# Mutating a minibinder against CcmA

The site on CcmA, a cell shape determination protein from Spirochaetota, posed a mixed chemical problem. Its strands offered backbone groups in need of hydrogen-bond partners, beside nonpolar side chains and several positive charges. A 69-residue minibinder had to accommodate all three. All structures and binding effects described here were computed, and none was measured.

Target sequence: MVNSIVGESTTLRGDFEIDGVLRIDGHFQGSIKGKSEVIIGEKAQASLDLEANDIIIGGKVEGKIKVRGKVRMLPSGHLRGEVIAGKIIIEPGAFFSGQCKMWSE

Starting binder sequence: MVLVALSMKQNGETENEIDLQVPPDLLSPDMTEAEELEAGRRVAEEFVRQQEDEGIEVTDRRVRLVDPN

In silico complex, binder last:
Amino acid sequence: MVNSIVGESTTLRGDFEIDGVLRIDGHFQGSIKGKSEVIIGEKAQASLDLEANDIIIGGKVEGKIKVRGKVRMLPSGHLRGEVIAGKIIIEPGAFFSGQCKMWSE
Amino acid sequence: MVLVALSMKQNGETENEIDLQVPPDLLSPDMTEAEELEAGRRVAEEFVRQQEDEGIEVTDRRVRLVDPN
Repeated sequence: MVNSIVGESTTLRGDFEIDGVLRIDGHFQGSIKGKSEVIIGEKAQASLDLEANDIIIGGKVEGKIKVRGKVRMLPSGHLRGEVIAGKIIIEPGAFFSGQCKMWSE
Repeated sequence: MVLVALSMKQNGETENEIDLQVPPDLLSPDMTEAEELEAGRRVAEEFVRQQEDEGIEVTDRRVRLVDPN
């Protein structure tokens, strides 16, 4: 269940704490401290420092991503920066440039 | 910090290269470059297993130390 949405026509800037599932389809700049899943839609452009349990990346992301569980990059995903995660899945077609660290648990 | 670059083909078509950090707990101060590369290969193997567990075929994999210079 998606609890919060940043719509396609929205530009949002700030630092946010989110308890539920967050979907970003627009432009975002800032930080997110999430407790669940974050979904970056195909048309999204996000420049962020993010903590969450999981993230699905279908759009453009730059910054630092730290998740407890899984990062999944869909074929349309484009990520530049650093990732720390327990599991990192890069579907064919996705672009990742930067450094990746897998948790050692 | 030790980085290795993993070059690979996914599903026989897409080539990718990703820089993987070797966790510090796998390193010691006196490691040779060969030992660092071996630690990096083990990290790359775990990354590849994660792809394969999701049904993504990985072939033509190559691992090299990332030159700090």

Initially, the binder's second strand paired with the backbone of target Cys100, while its helix lay across target Ile88, Ile90 and Met102. Each variant was compared with the parent sequence, meaning the best design up to that point. Mutations always refer to the binder.

## 1. E54F+I56L

E54F+I56L was predicted to impair binding severely. In the parent, helix residue Glu54 formed a salt bridge with target Arg72 and touched Ile89, while loop residue Ile56 rested against target Glu91 and Pro92. The variant had no reliable pose, so the effects of removing the charge and reshaping the loop contact could not be separated.

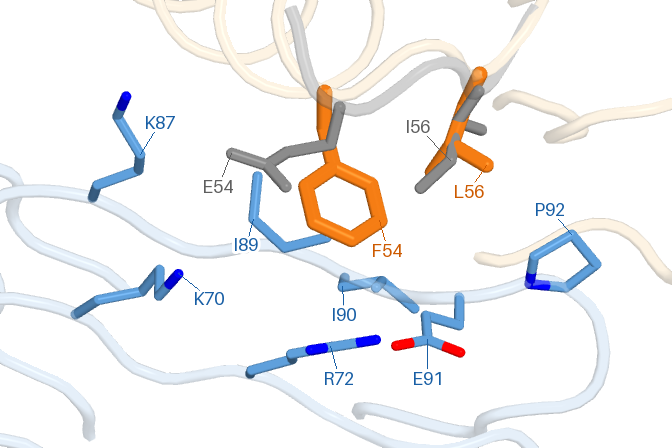
E54F+I56L near target Arg72, Ile89, Glu91 and Pro92, with old side chains gray, new ones orange and target residues blue. The close-ups each come from a single predicted structure, whose polar contacts are dashed; a bond that most other predictions lack is treated as absent in the text.

## 2. D19T+F47Q

Computed binding fell sharply with D19T+F47Q, and no convincing complex emerged. Binder Asp19 had paired its backbone with target Cys100, and helix residue Phe47 had covered target Ile88, Ile90 and Met102. Polar glutamine probably suited that greasy patch poorly, although its effect was not isolated.

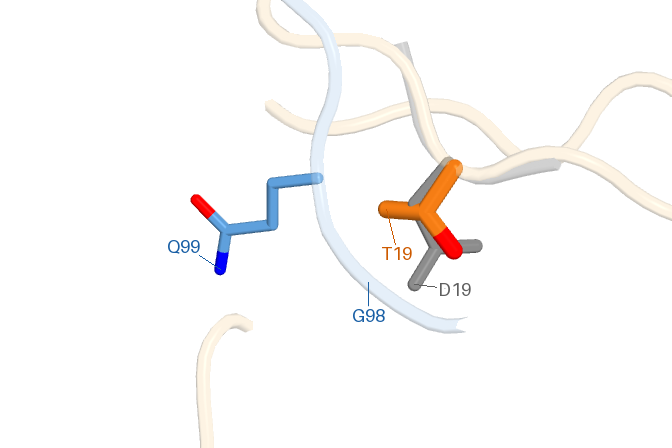
D19T beside target Gly98 and Gln99, overlaid on the parent pose.

## 3. L3E+F47Y+Q51H

The modelled interface deteriorated greatly with L3E+F47Y+Q51H, leaving the binder's placement uncertain. Leu3, on its first strand, had touched target Gln99, and helix residue Gln51 had hydrogen-bonded to the backbone of target Ile88 and Ile90. Histidine may not have reproduced those bonds, and Tyr47 added a hydroxyl where the parent made nonpolar contacts.

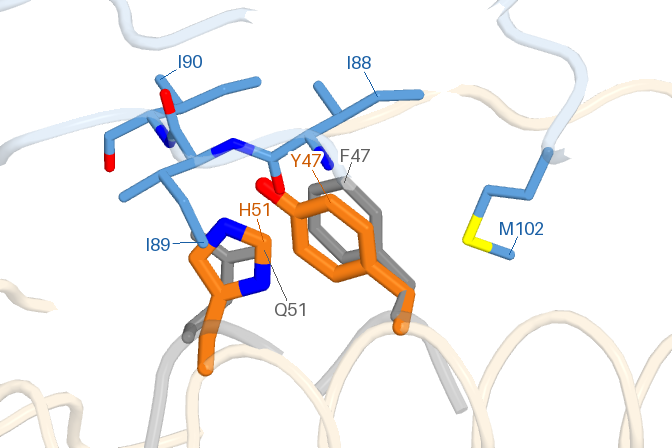
Q51H and F47Y near target Ile88, Ile90 and Met102, overlaid on the parent pose.

## 4. D19G+L26E+E36L

Predicted affinity was lower for D19G+L26E+E36L. Binder Gly19 kept the backbone bond to target Cys100 and added one to Gly98, but lost contact with Gln99. Binder Thr14 newly touched target Pro92, while positions 26 and 36 made no lasting target contact before or after. Glycine's flexibility may have loosened the strand, or the distant mutations may have affected the fold.

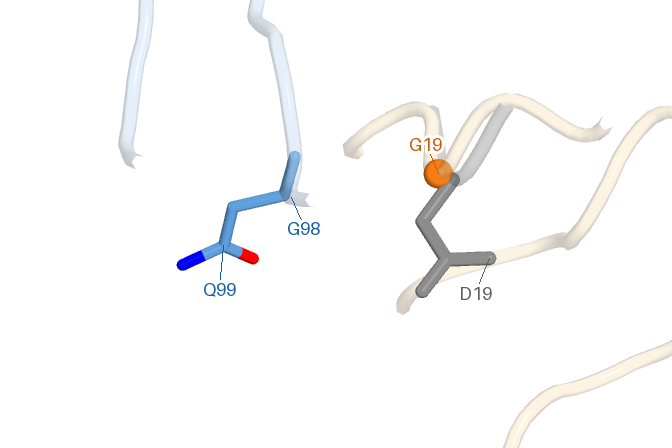
D19G beside target Gly98 and Gln99.

## 5. E46P+Q51F+E54K

E46P+Q51F+E54K drove computed binding far down, with no dependable pose. Binder Glu46 had leaned on target Met102. All three helix mutations carried plausible costs: proline disrupts helical hydrogen bonding, phenylalanine could not replace the bonds of Gln51, and lysine put a positive charge where target Arg72 had met a negative one.

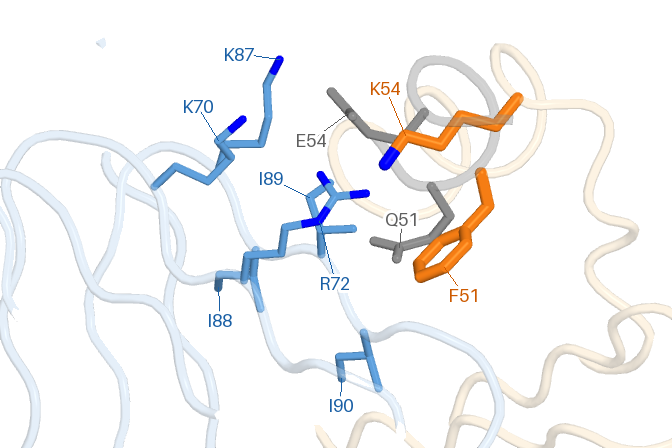
Q51F and E54K near target Arg72, Ile88 and Ile90, overlaid on the parent pose.

## 6. D25N+Q50V+Q51Y

With D25N+Q50V+Q51Y, predicted affinity was much lower and the binding mode was unresolved. Binder loop residue Asp25 had made no persistent target contact, but helix residue Gln50 had hydrogen-bonded to the backbone of target Gly86 and Ile88 and touched Lys87. Replacing both glutamines probably deprived that backbone of its partners.

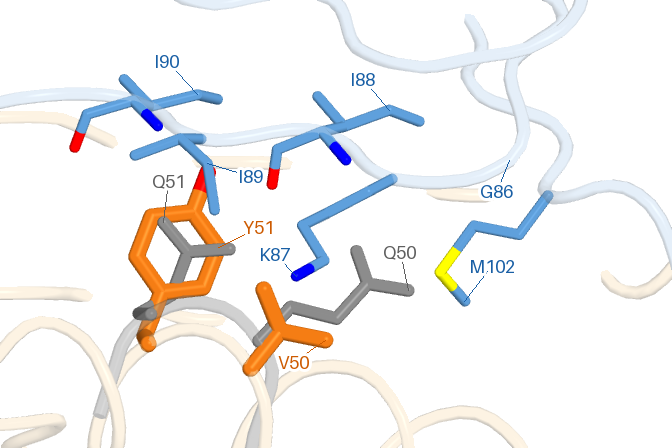
Q50V and Q51Y near target Gly86, Ile88 and Ile90, overlaid on the parent pose.

## 7. Q50E+I56V

Q50E+I56V made the modelled interface deteriorate badly, and no trustworthy pose was found. Glutamate resembles glutamine in shape, but its charged side chain cannot donate hydrogen bonds to backbone carbonyls. That may have mattered at target Gly86 and Ile88, though valine also shortened the binder's reach toward target Pro92.

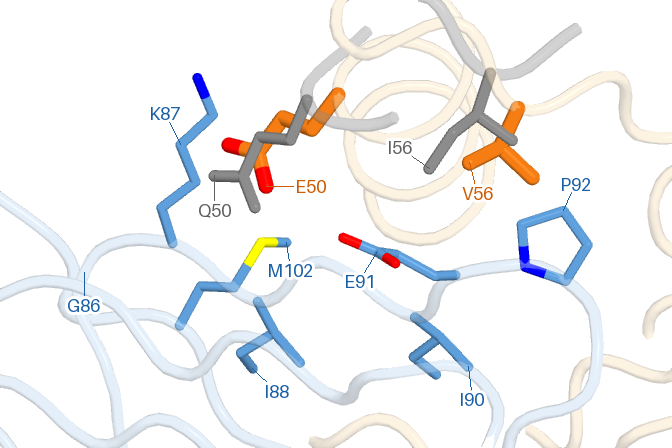
Q50E+I56V near target Gly86, Ile88, Glu91 and Pro92.

## 8. N16I+Q21H+E36Q

N16I+Q21H+E36Q was predicted to improve binding and became the parent sequence. On the binder's second strand, Asn16 had only grazed target Ala94, whereas Ile16 settled against Ile90. His21 retained the backbone bond to target Cys100 and the contact with Lys101, and added a hydrogen bond to Gln99. Position 36 stayed out of contact, and binder Asn11 left target Pro92. The new nonpolar contact and hydrogen bond were both plausible contributors.

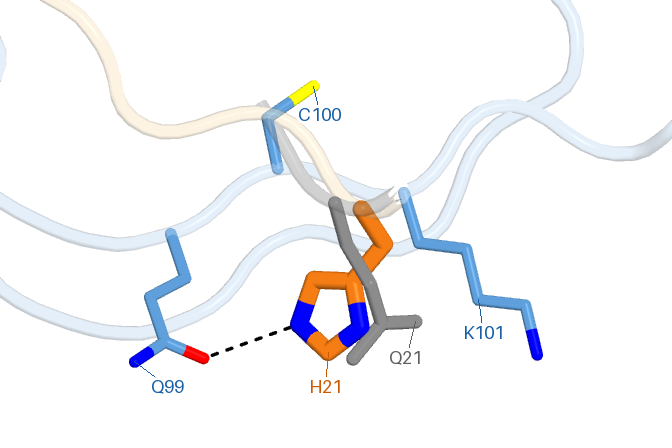
Q21H beside target Gln99, Cys100 and Lys101.

## 9. L20I+E54K

Computed binding dropped steeply for L20I+E54K, which lacked a credible pose. Binder Leu20 had only brushed target Cys100, whereas Glu54 had paired with Arg72. Repulsion between lysine and that arginine was a reasonable explanation, consistent with variant 5, but lysine was never tested alone.

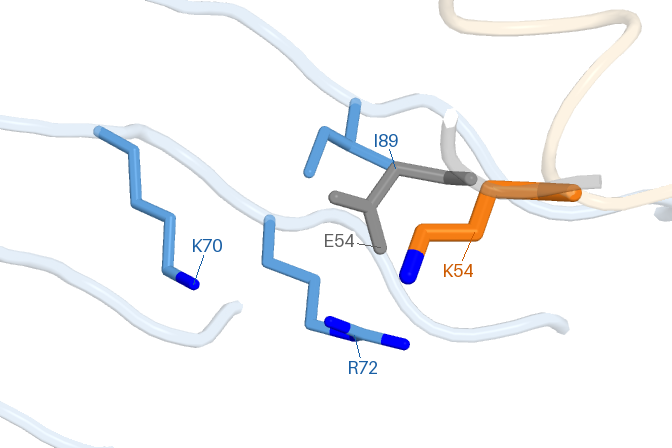
E54K near target Lys70, Arg72 and Ile89.

## 10. I18L+D19N+E54P

I18L+D19N+E54P was predicted to impair binding heavily, and the complex could not be placed with confidence. Binder Ile18 had contacted target Phe96 and Cys100, while Asp19 in this parent made backbone bonds to Gly98 and Cys100. The strand mutations were chemically modest, but Pro54 removed the salt bridge and may also have distorted the helix.

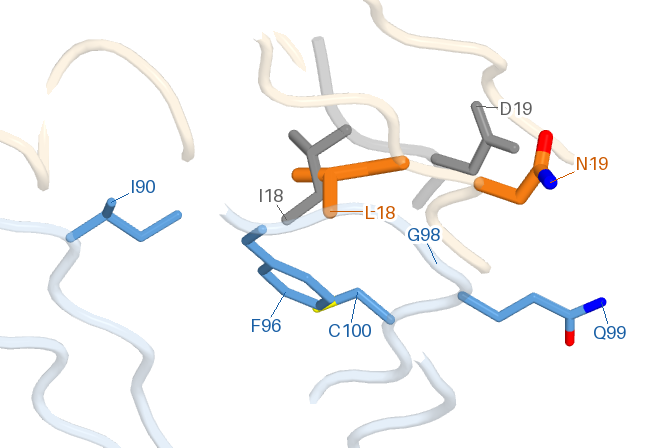
D19N and I18L near target Phe96, Gly98, Gln99 and Cys100.

## 11. L3I+I18L+H21R

Predicted affinity was far lower with L3I+I18L+H21R. Binder Ile3 still touched target Gln99, and Leu18 still met Phe96 and Cys100. Arg21 kept the backbone pairing, but lost histidine's hydrogen bond to target Gln99 and brought a positive charge close to Lys101. The contacts therefore pointed toward position 21, without excluding subtler packing costs elsewhere.

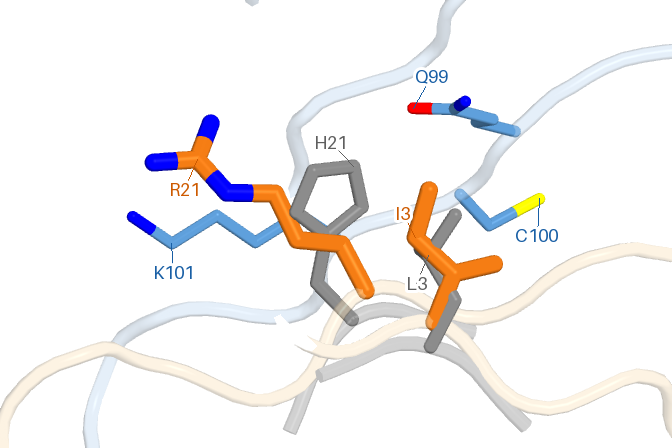
H21R and L3I near target Gln99, Cys100 and Lys101.

## 12. E54D+I56A

The modelled interface deteriorated with E54D+I56A. Binder Asp54 preserved the salt bridge to target Arg72 and the contact with Ile89, but sat close to the like charge of Glu91. Ala56 lost the hold that isoleucine had on target Pro92. Either repulsion or lost packing could have accounted for the decline.

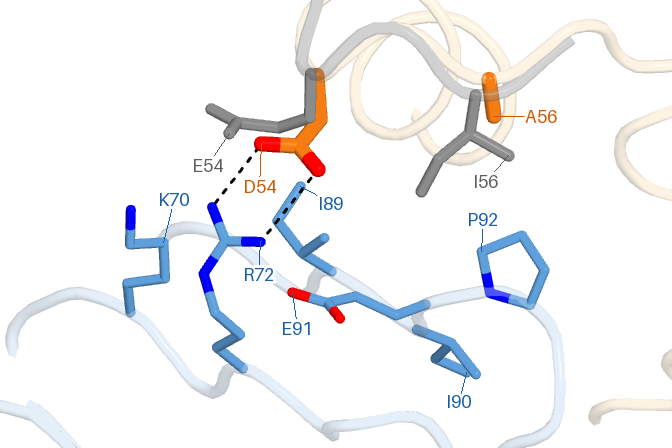
E54D+I56A near target Arg72, Ile89, Glu91 and Pro92.

## 13. D19S+L20R

D19S+L20R sent computed binding sharply down and yielded no reliable complex. Both binder positions lay on the strand paired with target Gly98 and Cys100. Arginine may have been too long and polar for the place where leucine lightly touched Cys100, although a contribution from serine remained possible.

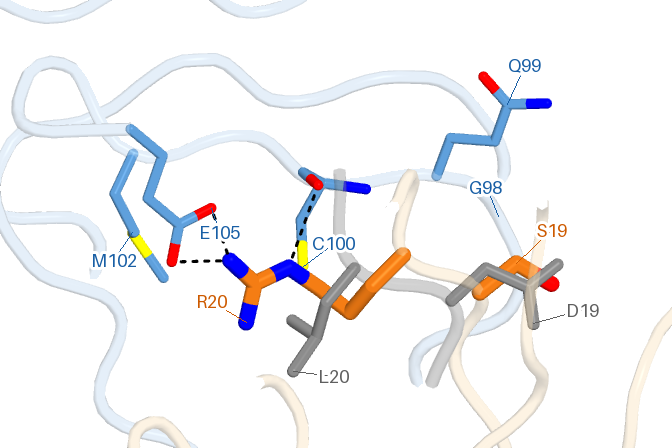
D19S+L20R near target Gly98, Gln99, Cys100 and Met102.

## 14. I18Y+Q50M+E54F

For I18Y+Q50M+E54F, predicted affinity was much lower, with no well-defined pose. Binder Met50 lacked the amide that had bonded to target Gly86 and Ile88, Tyr18 may have crowded target Phe96, and Phe54 gave up the salt bridge. The variant could not distinguish among these possibilities.

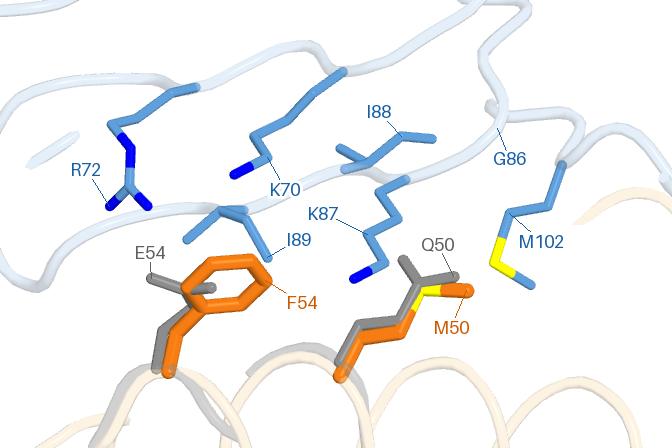
Q50M and E54F near target Arg72, Gly86, Lys87 and Ile88, overlaid on the parent pose.

## 15. I18V+D19R

The modelled interface improved with I18V+D19R, which became the parent sequence. The smaller Val18 kept its contact with target Phe96 but left Cys100. Arg19 retained the Gln99 contact and the backbone bond to Cys100, though not the bond to Gly98. Binder Pro23 gained a contact with target Trp103. Both residues favor strands, which may have helped, but their own contacts did not explain the gain.

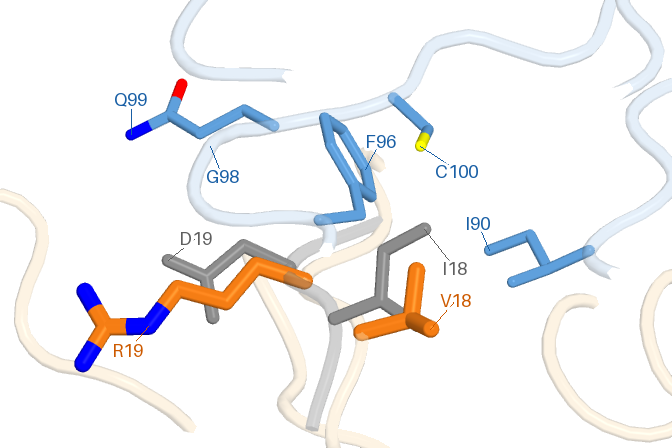
D19R and I18V near target Phe96, Gly98, Gln99 and Cys100.

## 16. L3Q+T14S+F47D

L3Q+T14S+F47D was predicted to impair binding greatly, and no pose was convincing. Binder Leu3 had touched target Gln99, and Thr14 had merely skimmed Pro92 and Gly93. The likeliest cost was putting a small, charged aspartate where Phe47 had covered target Ile88, Ile90 and Met102, though it was not isolated.

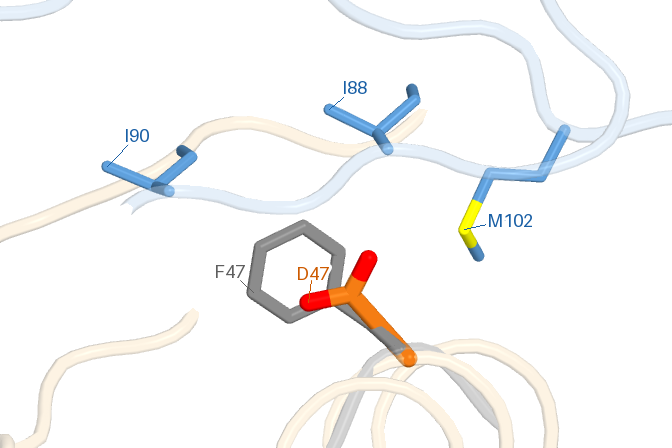
F47D near target Ile88, Ile90 and Met102, overlaid on the parent pose.

## 17. I16L+E54F

Computed binding was essentially unchanged by I16L+E54F, so the parent sequence was retained. Binder Leu16 met target Ile90 as isoleucine had. Phe54 exchanged the salt bridge for packing against target Arg72, Ile89 and Glu91. Binder Thr14 gained contact with target Pro92, while Pro23 left Trp103. The salt bridge thus appeared dispensable here, suggesting that accompanying mutations or the different parents mattered in variants 1 and 14.

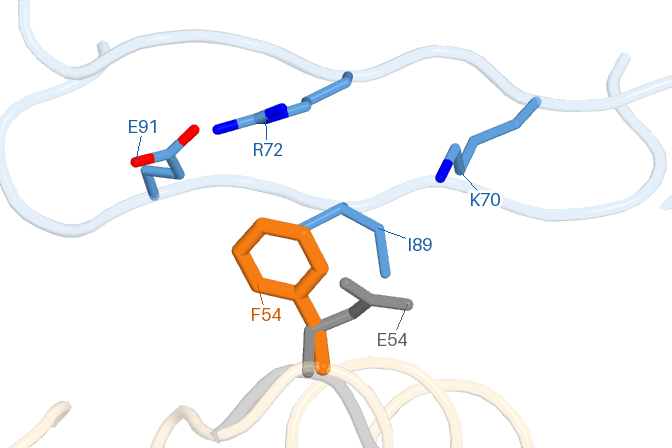
E54F near target Lys70, Arg72, Ile89 and Glu91.

## The resulting design

Variant 15 was the best overall, carrying N16I+I18V+D19R+Q21H+E36Q. Its predicted binding was far better than that of the starting sequence, and its interface was modelled with confidence.

Final binder sequence: MVLVALSMKQNGETEIEVRLHVPPDLLSPDMTEAEQLEAGRRVAEEFVRQQEDEGIEVTDRRVRLVDPN

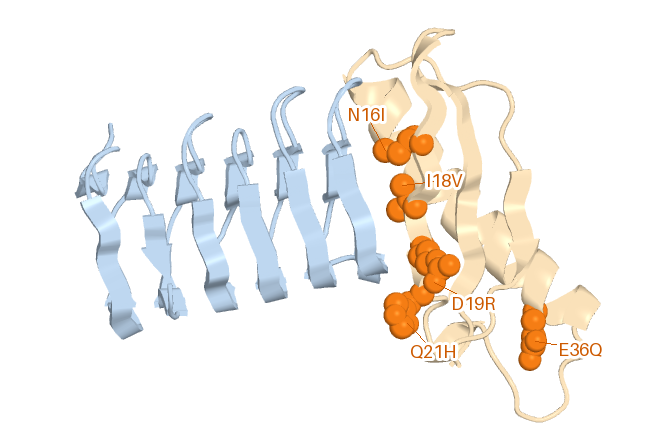
The final complex, with the target pale blue, the binder pale orange and side chains that differ from the start as orange spheres.

## What the predictions favored

On the binder's helix, the predictions favored aromatic Phe47 over target Ile88, Ile90 and Met102, with the amides of Gln50 and Gln51 bonding to the backbone at target Gly86, Ile88 and Ile90. Every variant altering one of these three fared far worse, though always alongside other mutations. Position 54 accepted glutamate or, in one background, phenylalanine beside target Arg72. Binder Ile56 and Gln10 flanked target Pro92, with Gln10 also bonding to the Ile90 backbone.

On the second strand, the favored arrangement was backbone pairing with target Cys100 through Arg19 and His21, with histidine also bonding to Gln99. Isoleucine or leucine at 16 suited target Ile90, and compact valine at 18 suited Phe96.

With the same caution about combined mutations, the predictions argued against polar replacements at 47, losing either helix glutamine, proline in the helix, shrinking Ile56, arginine at 20, and positive charge at 21 or 54, next to target Lys101 and Arg72 respectively.